# Side-chain swaps in a minibinder against BolA-like protein 1

Our target is BolA-like protein 1 from Clupeocephala: MLCCVRPVSSGLAFIRPLTSFRRHMEVDSRRPVEDAIRIKLTQALKPERLEVHNESHMHAVPPGSESHFRVLVVSSQFEGLPLIKCHRLVNEALKEELSSCVHALAIQAGRE

We start from this minibinder: QPSFEEIEKERIALSIAKEALEVLEEEGDEEKAERLIDRLMEMVKEDDFVYHYSFGKIFRVWEKAEELGDKELAKKAYELMEMIDEKEKSQ

Predicted structure:
């Protein structure tokens, strides 16, 4: 087994493991907002299915923008919840992004 | 891919929803927020377009209306969210 290759900074060299080792989920990637959304929804909702789509390119925004997202979240945590409460859970998980960089978020939340 | 017309409709609706939230949170102007929600309800009734992006701002208007005890605004925001959700399900 390879030694630890978990960089604490983006500049660390790494030794490639025999199996794919792409487990660092850093927010300093080329898609920092998308990565943050994915991490926060995964941690908060433990989804069986998660899709995060940056739809910013469909709007009049600079290239590379991360302002418009659509998310699909399937989680057992939504069982028995009315629609409003499902949206509350997602909004609470992403409150930081929604208050700063995410201008528009479309949410599809369900059990299947 | 959405057409230019569809993107423009969502941009307009999002601007209205954002203004409704802002006047409610920053000015406490419940009457103006209600009029803006009424405008959104008319837009949703007039076509089959699903206003996905506006939903989140409308949800926050609903939350604030509940906190303020404004039953009429909360009822309208909730109904608007249900209307949008029903259109999405029919897609």
């Amino acid at each position: 087994m390879l030694c630890c290759v978990r960089p604490v900074s983006s500049g660390l060299a790494f030794i490639r493991p025999l199996t794919s080792f792409r487990r660092h989920m850093e927010v300093d990637s080329r898609r920092p907002v998308e990565d943050a959304i994915r991490i926060k929804l995964t941690q908060a909702l433990k989804p069986e299915r998660l899709e995060v789509h940056n739809e910013s390119h469909m709007h009049a925004v600079p290239p590379g923008s991360e302002s418009h997202f659509r998310v699909l979240v399937v989680s057992s945590q939504f069982e028995g919840l009315p629609l409003i409460k499902c949206h509350r859970l997602v909004n609470e998980a992403l409150k930081e992004e929604l208050s700063s960089c995410v201008h528009a978020l479309a949410i599809q939340a369900g059990r299947e | 891919q959405p057409s230019f017309e569809e993107i423009e409709k969502e941009r307009i609706a999002l601007s209205i929803a954002k203004e409704a939230l802002e006047v409610l949170e920053e000015e406490g102007d419940e009457e103006k927020a209600e009029r803006l929600i009424d405008r959104l309800m008319e837009m949703v009734k007039e076509d089959d377009f699903v206003y996905h992006y506006s939903f989140g701002k409308i949800f926050r208007v609903w939350e604030k209306a509940e906190e303020l005890g404004d039953k009429e605004l909360a009822k309208k925001a909730y109904e608007l969210m249900e209307m949008i959700d029903e259109k999405e399900k029919s897609q």

Every structure here is computed, and every effect comes from comparing predicted complexes rather than from measurement.

Mutant 1. Valine in place of Glu30 and asparagine in place of Gly56 in the binder: likely a better binder than the starting design. Position 30 makes no lasting contact either way. At 56, on the binder's third helix, glycine offers no side chain, whereas the new amide hydrogen-bonds to the target's Asn91. That bond is a plausible explanation, though the swaps come together. We keep both, and this becomes the parent, our best design so far.

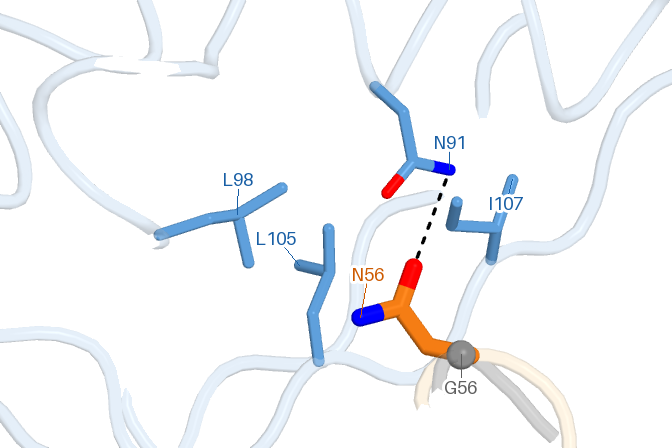
Asparagine in place of binder Gly56, with the old residue gray, the new one orange, and target Asn91, Leu98, Leu105 and Ile107 blue. These views use one predicted model apiece and draw its polar contacts as dashes; only those that persist from model to model count as bonds in the text.

Mutant 2. With tyrosine in place of the binder's His52, the complex is predicted to hold about as well as before. Histidine only grazes the target's Leu105 and Ala106, while tyrosine rests against its Gln108. Trading one ring for another seems to move the contact without adding much, so the parent stays.

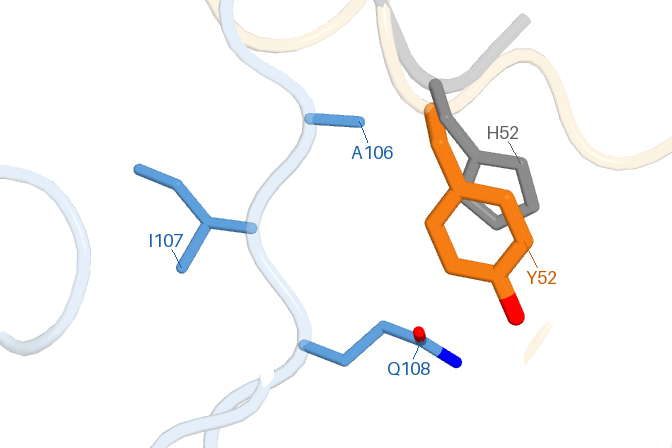
Tyrosine in place of binder His52, beside target Ala106, Ile107 and Gln108.

Mutant 3. Binding-wise, the mutant with glycine in place of the binder's Asp85 is predicted to be essentially unchanged. Most of the contact with target Leu83 goes, suggesting that a carboxylate contributes little beside that hydrophobic side chain. Elsewhere, binder His52 picks up target Ala106, and binder Phe59 leaves target His87. We keep the parent.

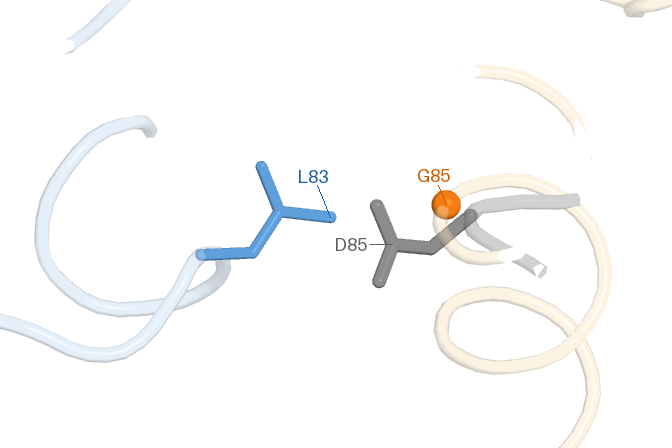
Glycine in place of binder Asp85, near target Leu83.

Mutant 4. Methionine in place of Asn56, together with glutamine in place of Arg60, is expected to render the binder less sticky toward the target. Methionine lies against the target's His87, Asn91 and Leu98 but gives up the hydrogen bond to Asn91, while position 60 stays marginal. Extra packing may be a poor substitute for that polar bond, although we cannot separate the swaps. Neither is kept.

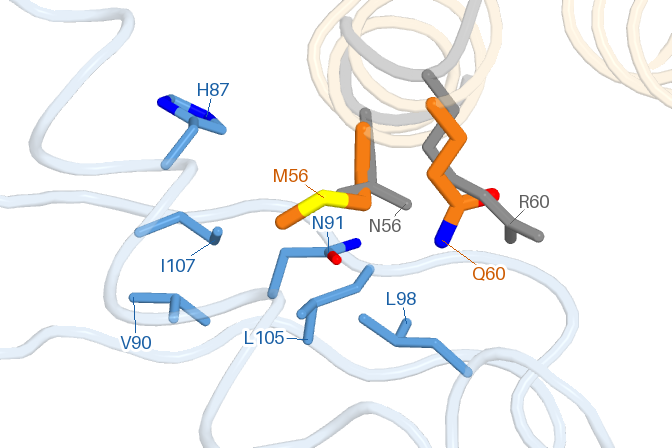
Methionine and glutamine in place of binder Asn56 and Arg60, with target residues including His87, Asn91 and Leu98.

Mutant 5. Asparagine in place of Lys57 and arginine in place of Glu63 in the binder: likely a poorer binder than the parent. Position 57 loses its hydrogen bond to the backbone of target His103. Position 63, which skims target Arg88 as glutamate, skims target Asn91 as arginine. A positive charge near Arg88 could be unwelcome, but either swap may be responsible, and we drop both.

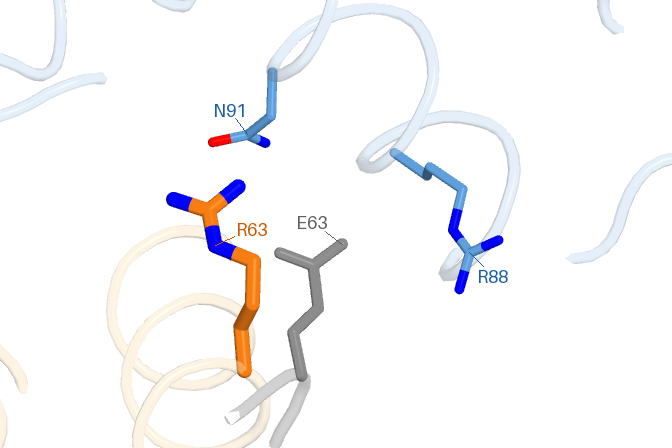
Arginine in place of binder Glu63, near target Arg88 and Asn91.

Mutant 6. Owing to glutamate in place of Ile7 and threonine in place of Asn56 in the binder, the modelled complex weakens. Position 7 remains at the fringe of target Met58 and His59. Threonine hydrogen-bonds to the backbone of target Leu105 instead of to Asn91, and binder Tyr53 loses target Phe69. Perhaps the partner of that hydrogen bond matters, though this pair cannot prove it. The parent stands.

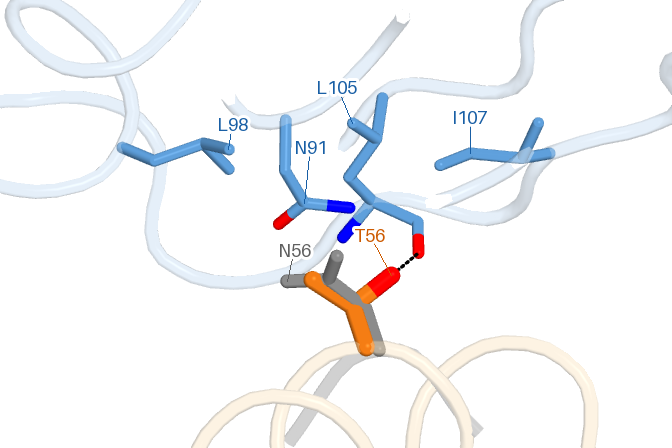
Threonine in place of binder Asn56, with target Asn91, Leu98, Leu105 and Ile107.

Mutant 7. With alanine in place of the binder's His52 and histidine in place of its Asp85, predicted binding is greatly improved. Alanine settles against Ala106 on a target strand, which the old ring only brushes. The new histidine at 85 keeps the contact with target Leu83, and binder Tyr53 loses target Phe69. A methyl group may fit the strand better, and shedding a negative charge may suit the leucine. We cannot divide the credit, and both swaps enter the new parent.

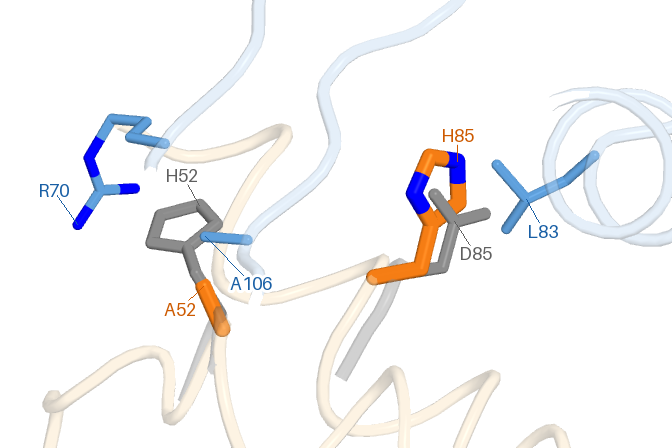
Alanine and histidine in place of binder His52 and Asp85, with target Arg70, Leu83 and Ala106.

Mutant 8. Aspartate in place of Lys18 and arginine in place of Phe59 are predicted to make the binder far less sticky. In the parent, Lys18 hardly reaches target His103, but Phe59 lies across Ile84, His87, Arg88 and Asn91 on a target helix. The mutant cannot be placed reliably on the target, so we have no new contacts to read. Losing the ring and bringing a positive charge toward Arg88 is one possible cause. We discard both swaps.

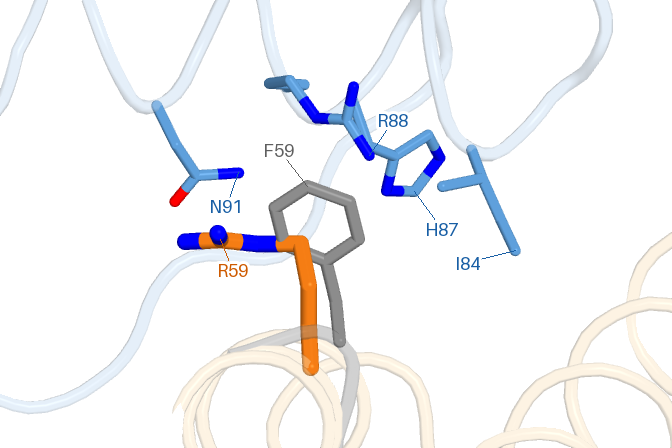
Arginine in place of binder Phe59, with target Ile84, His87, Arg88 and Asn91.

Mutant 9. Isoleucine in place of Ala52 and tryptophan in place of Tyr53 in the binder: likely a much poorer binder than the parent. Isoleucine loses touch with target Ala106. Tryptophan keeps much of the tyrosine's packing but loses target Leu105 and the hydrogen bond to target Glu55. Binder Lys57 gains a bond to the backbone of target His103, evidently not enough to compensate. The pair may be too bulky for these strands, and we keep neither.

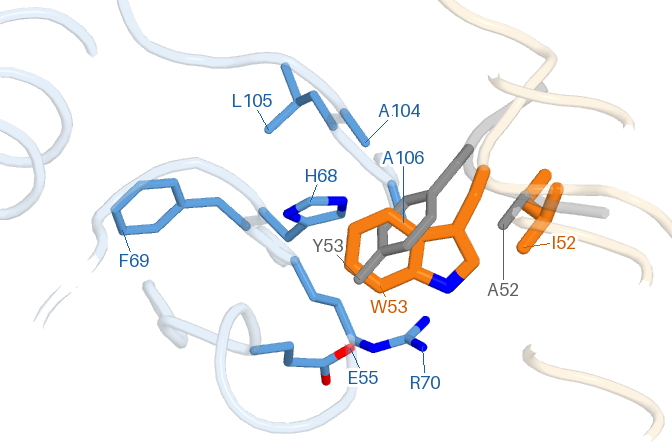
Isoleucine and tryptophan in place of binder Ala52 and Tyr53, with target residues including Glu55, His68 and Ala106.

Mutant 10. With lysine in place of Glu79 and methionine in place of Glu88, both on the binder's fourth helix, the complex is expected to weaken. Position 79 has no stable contact before or after, and position 88 loses only a faint touch on target Ile107 and Gln108. The contacts do not explain this result. The parent stays.

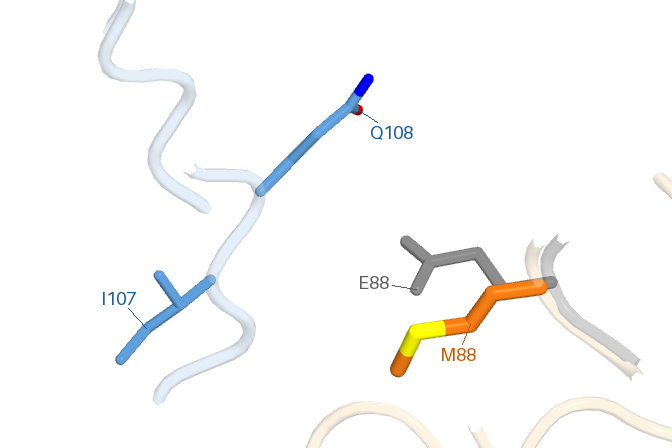
Methionine in place of binder Glu88, near target Ile107 and Gln108.

Mutant 11. Binding-wise, the mutant with arginine in place of the binder's Glu25 is computed to be about the same. Neither side chain engages the target, which is probably why reversing the charge is tolerated. Binder Ile7 gains contact with target Met58 to no evident benefit, and we leave the swap behind.

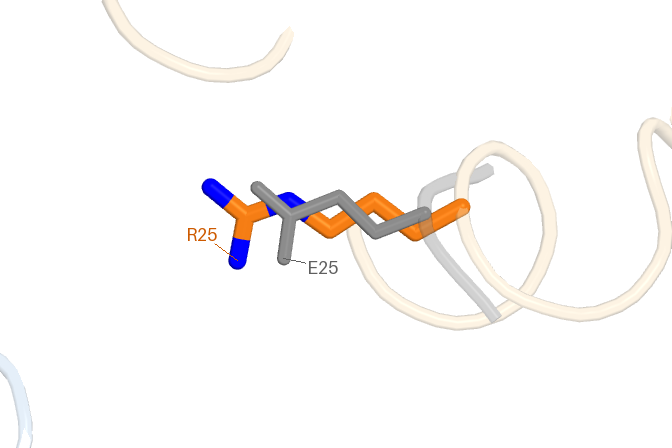
Arginine in place of binder Glu25, with no target residue close enough to draw.

Mutant 12. Leucine in place of Pro2 and tyrosine in place of Ala52 render the binder far less sticky in the prediction. The binder's opening loop loses its contact with target Met58. The new tyrosine still meets target Ala106, and binder Tyr53 adds target His59. The result fits a preference for something small at 52, but losing the proline could also matter. Neither swap goes forward.

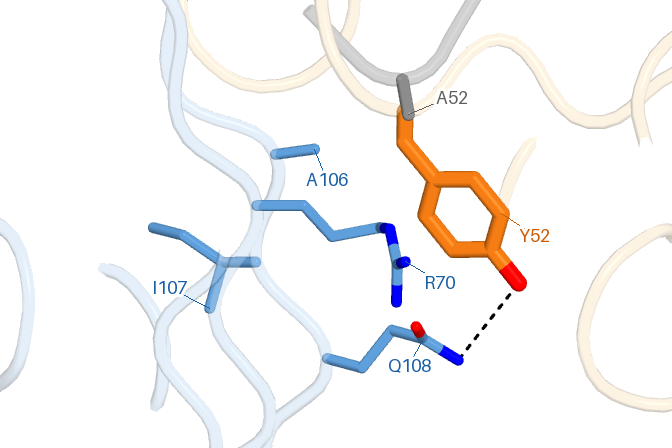
Tyrosine in place of binder Ala52, with target Arg70, Ala106, Ile107 and Gln108.

Mutant 13. Aspartate in place of Phe59 in the binder: likely a poorer binder than the parent. Aspartate forms a salt bridge with target Arg88, but the ring's broad contact along that helix disappears, and binder Trp62 lets go of target Ile84. Binder Ile7 and Glu88 pick up target Met58 and Gln108, respectively. This single swap suggests that covering the helix is worth more than pairing a charge, and we retain phenylalanine.

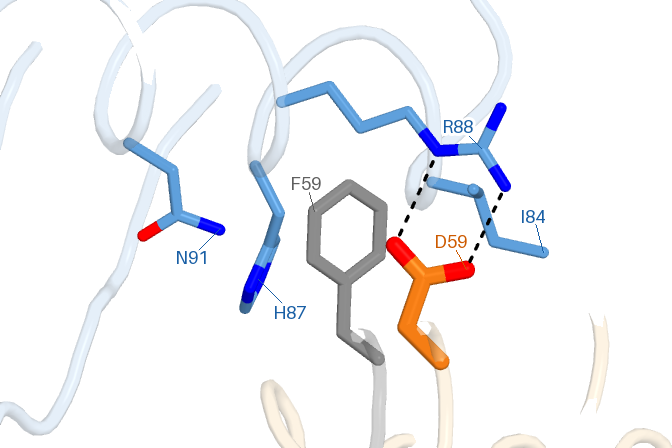
Aspartate in place of binder Phe59, with target Ile84, His87, Arg88 and Asn91.

Mutant 14. Owing to methionine in place of the binder's Lys57, the predicted complex strengthens. In this parent the lysine only grazes target His103, and methionine makes no lasting target contact at all. However, binder Lys18 gains a hydrogen bond to the backbone of His103. The benefit may therefore be indirect, with the removal of one positive charge letting another settle there. This is our new parent.

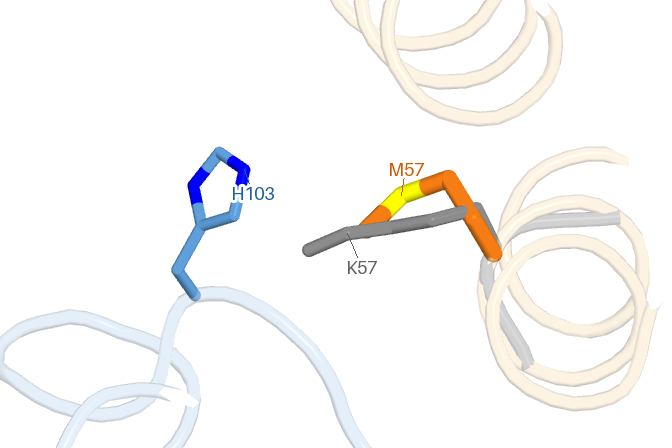
Methionine in place of binder Lys57, near target His103.

Mutant 15. With valine in place of the binder's Leu14, predicted binding is severely impaired. Leucine reaches from the first helix to target Ala104, whereas the shorter valine meets target His103. Binder Lys18 loses its bond to the His103 backbone, although binder Tyr53 gains target Phe69. Both side chains are hydrophobic, so reach and shape appear to be what count. Leucine stays.

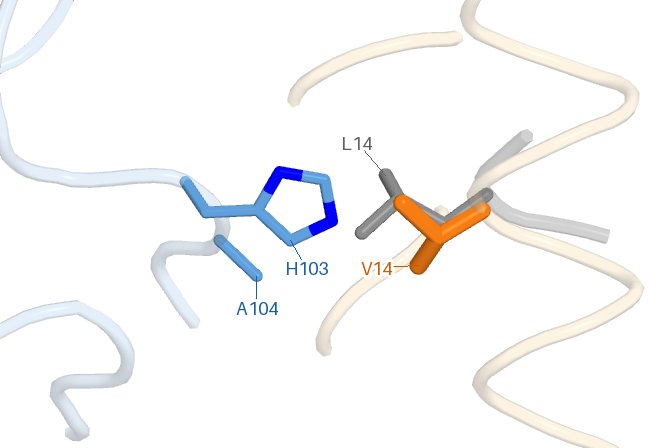
Valine in place of binder Leu14, beside target His103 and Ala104.

Mutant 16. Glutamine in place of Ala52 and aspartate in place of Phe55 are expected to leave the binder much less sticky. Glutamine still touches target Ala106, but aspartate abandons the ring's packing against target Leu83 and His87. Binder Asn56 gains contacts with target His87 and Ile107, while binder Lys18 loses a hydrogen bond to target His103 and binder Glu63 its salt bridge to target Arg88. A carboxylate probably suits the Leu83 patch badly, though bulk at 52 may contribute. We keep the parent.

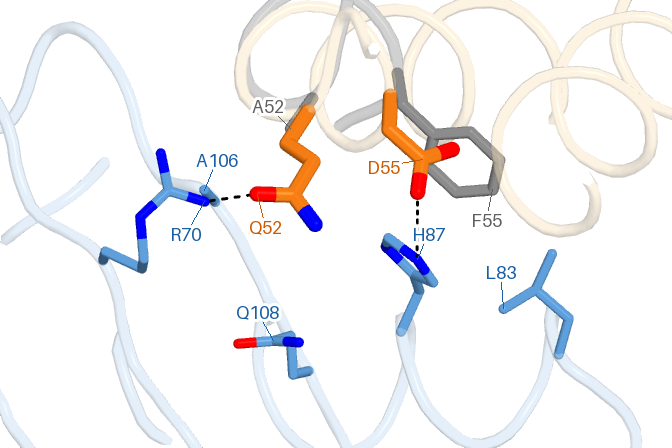
Glutamine and aspartate in place of binder Ala52 and Phe55, with target residues including Leu83, His87 and Ala106.

Mutant 17. Tyrosine in place of Phe59 in the binder: likely on par with the parent. The new ring covers the same target residues, Ile84, His87, Arg88 and Asn91, supporting the idea that an aromatic face is what matters here. Binder Glu63 loses its salt bridge to target Arg88 with no apparent net cost. We stay with phenylalanine.

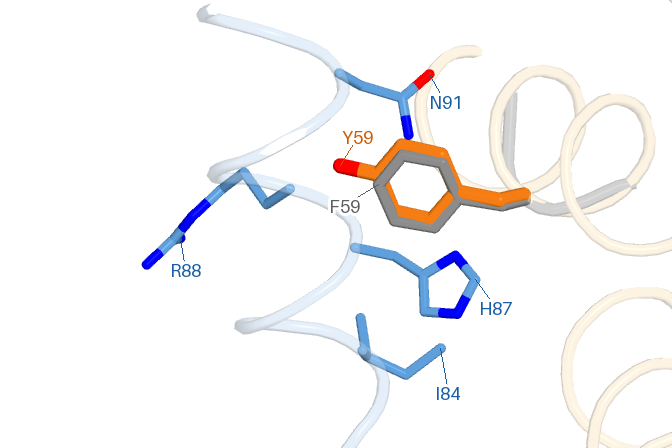
Tyrosine in place of binder Phe59, with target Ile84, His87, Arg88 and Asn91.

Mutant 18. With methionine in place of Tyr53 and aspartate in place of Glu63 in the binder, the complex is predicted to weaken. Aspartate preserves the salt bridge to target Arg88. Methionine spreads over the target's strands but lacks tyrosine's hydrogen bond to target Glu55. Binder Lys18 also loses its hold on target His103, while new contacts appear elsewhere, including a bond from binder Arg60 to the backbone of target Leu98. The lost hydrogen bonds may outweigh those gains, though neither swap is tested alone. We keep neither.

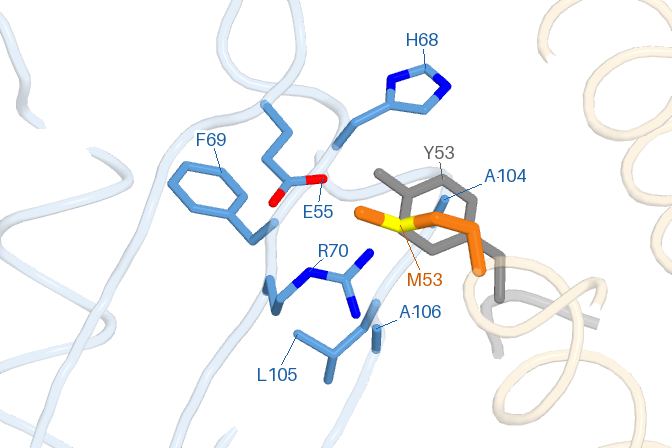
Methionine in place of binder Tyr53, with target residues including Glu55, His68, Phe69 and Ala104.

The best design overall is mutant 14, predicted to bind far better than the start. It carries Val30, Ala52, Asn56, Met57 and His85.

Its sequence is: QPSFEEIEKERIALSIAKEALEVLEEEGDVEKAERLIDRLMEMVKEDDFVYAYSFNMIFRVWEKAEELGDKELAKKAYELMEMIHEKEKSQ

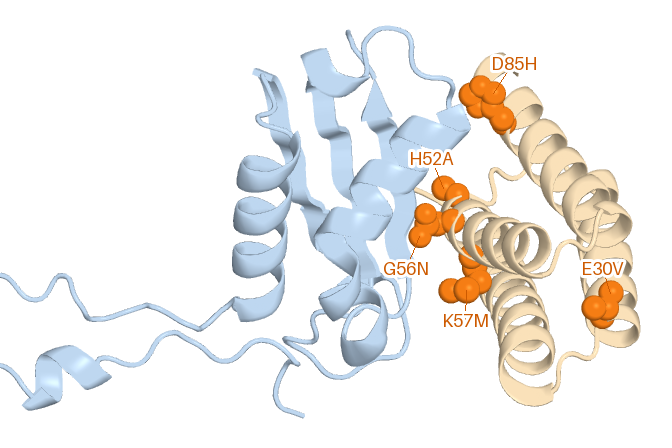
The whole final complex, with the target pale blue, the binder pale orange and side chains that differ from the start as orange spheres.

So what does this target want? The predictions favor a binder whose third helix spans the target's strands and a target helix. On the strand side, they favor a small alanine at 52 against target Ala106 and a tyrosine at 53 that both packs and hydrogen-bonds to target Glu55. On the helix side, they favor phenylalanine at 55 over target Leu83 and His87, asparagine at 56 bonding to target Asn91, and phenylalanine or tyrosine at 59. Of these preferences, only the one at 59 rests on single swaps.

Around that core, the predictions favor leucine at 14 against target Ala104, and methionine over lysine at 57, with binder Lys18 bonding to target His103. Binder Trp62, Tyr78 and Met81 surround target Ile84, though we never vary them. Binder His85 meets target Leu83, and binder Glu63 offers target Arg88 a salt bridge that may be dispensable. The things to avoid, on these predictions, are shortening Leu14 to valine, putting a charge in place of the ring at 59 and, less certainly, doing the same at 55, adding bulk at 52, or trading the hydrogen bonds at 53 and 56 for packing alone.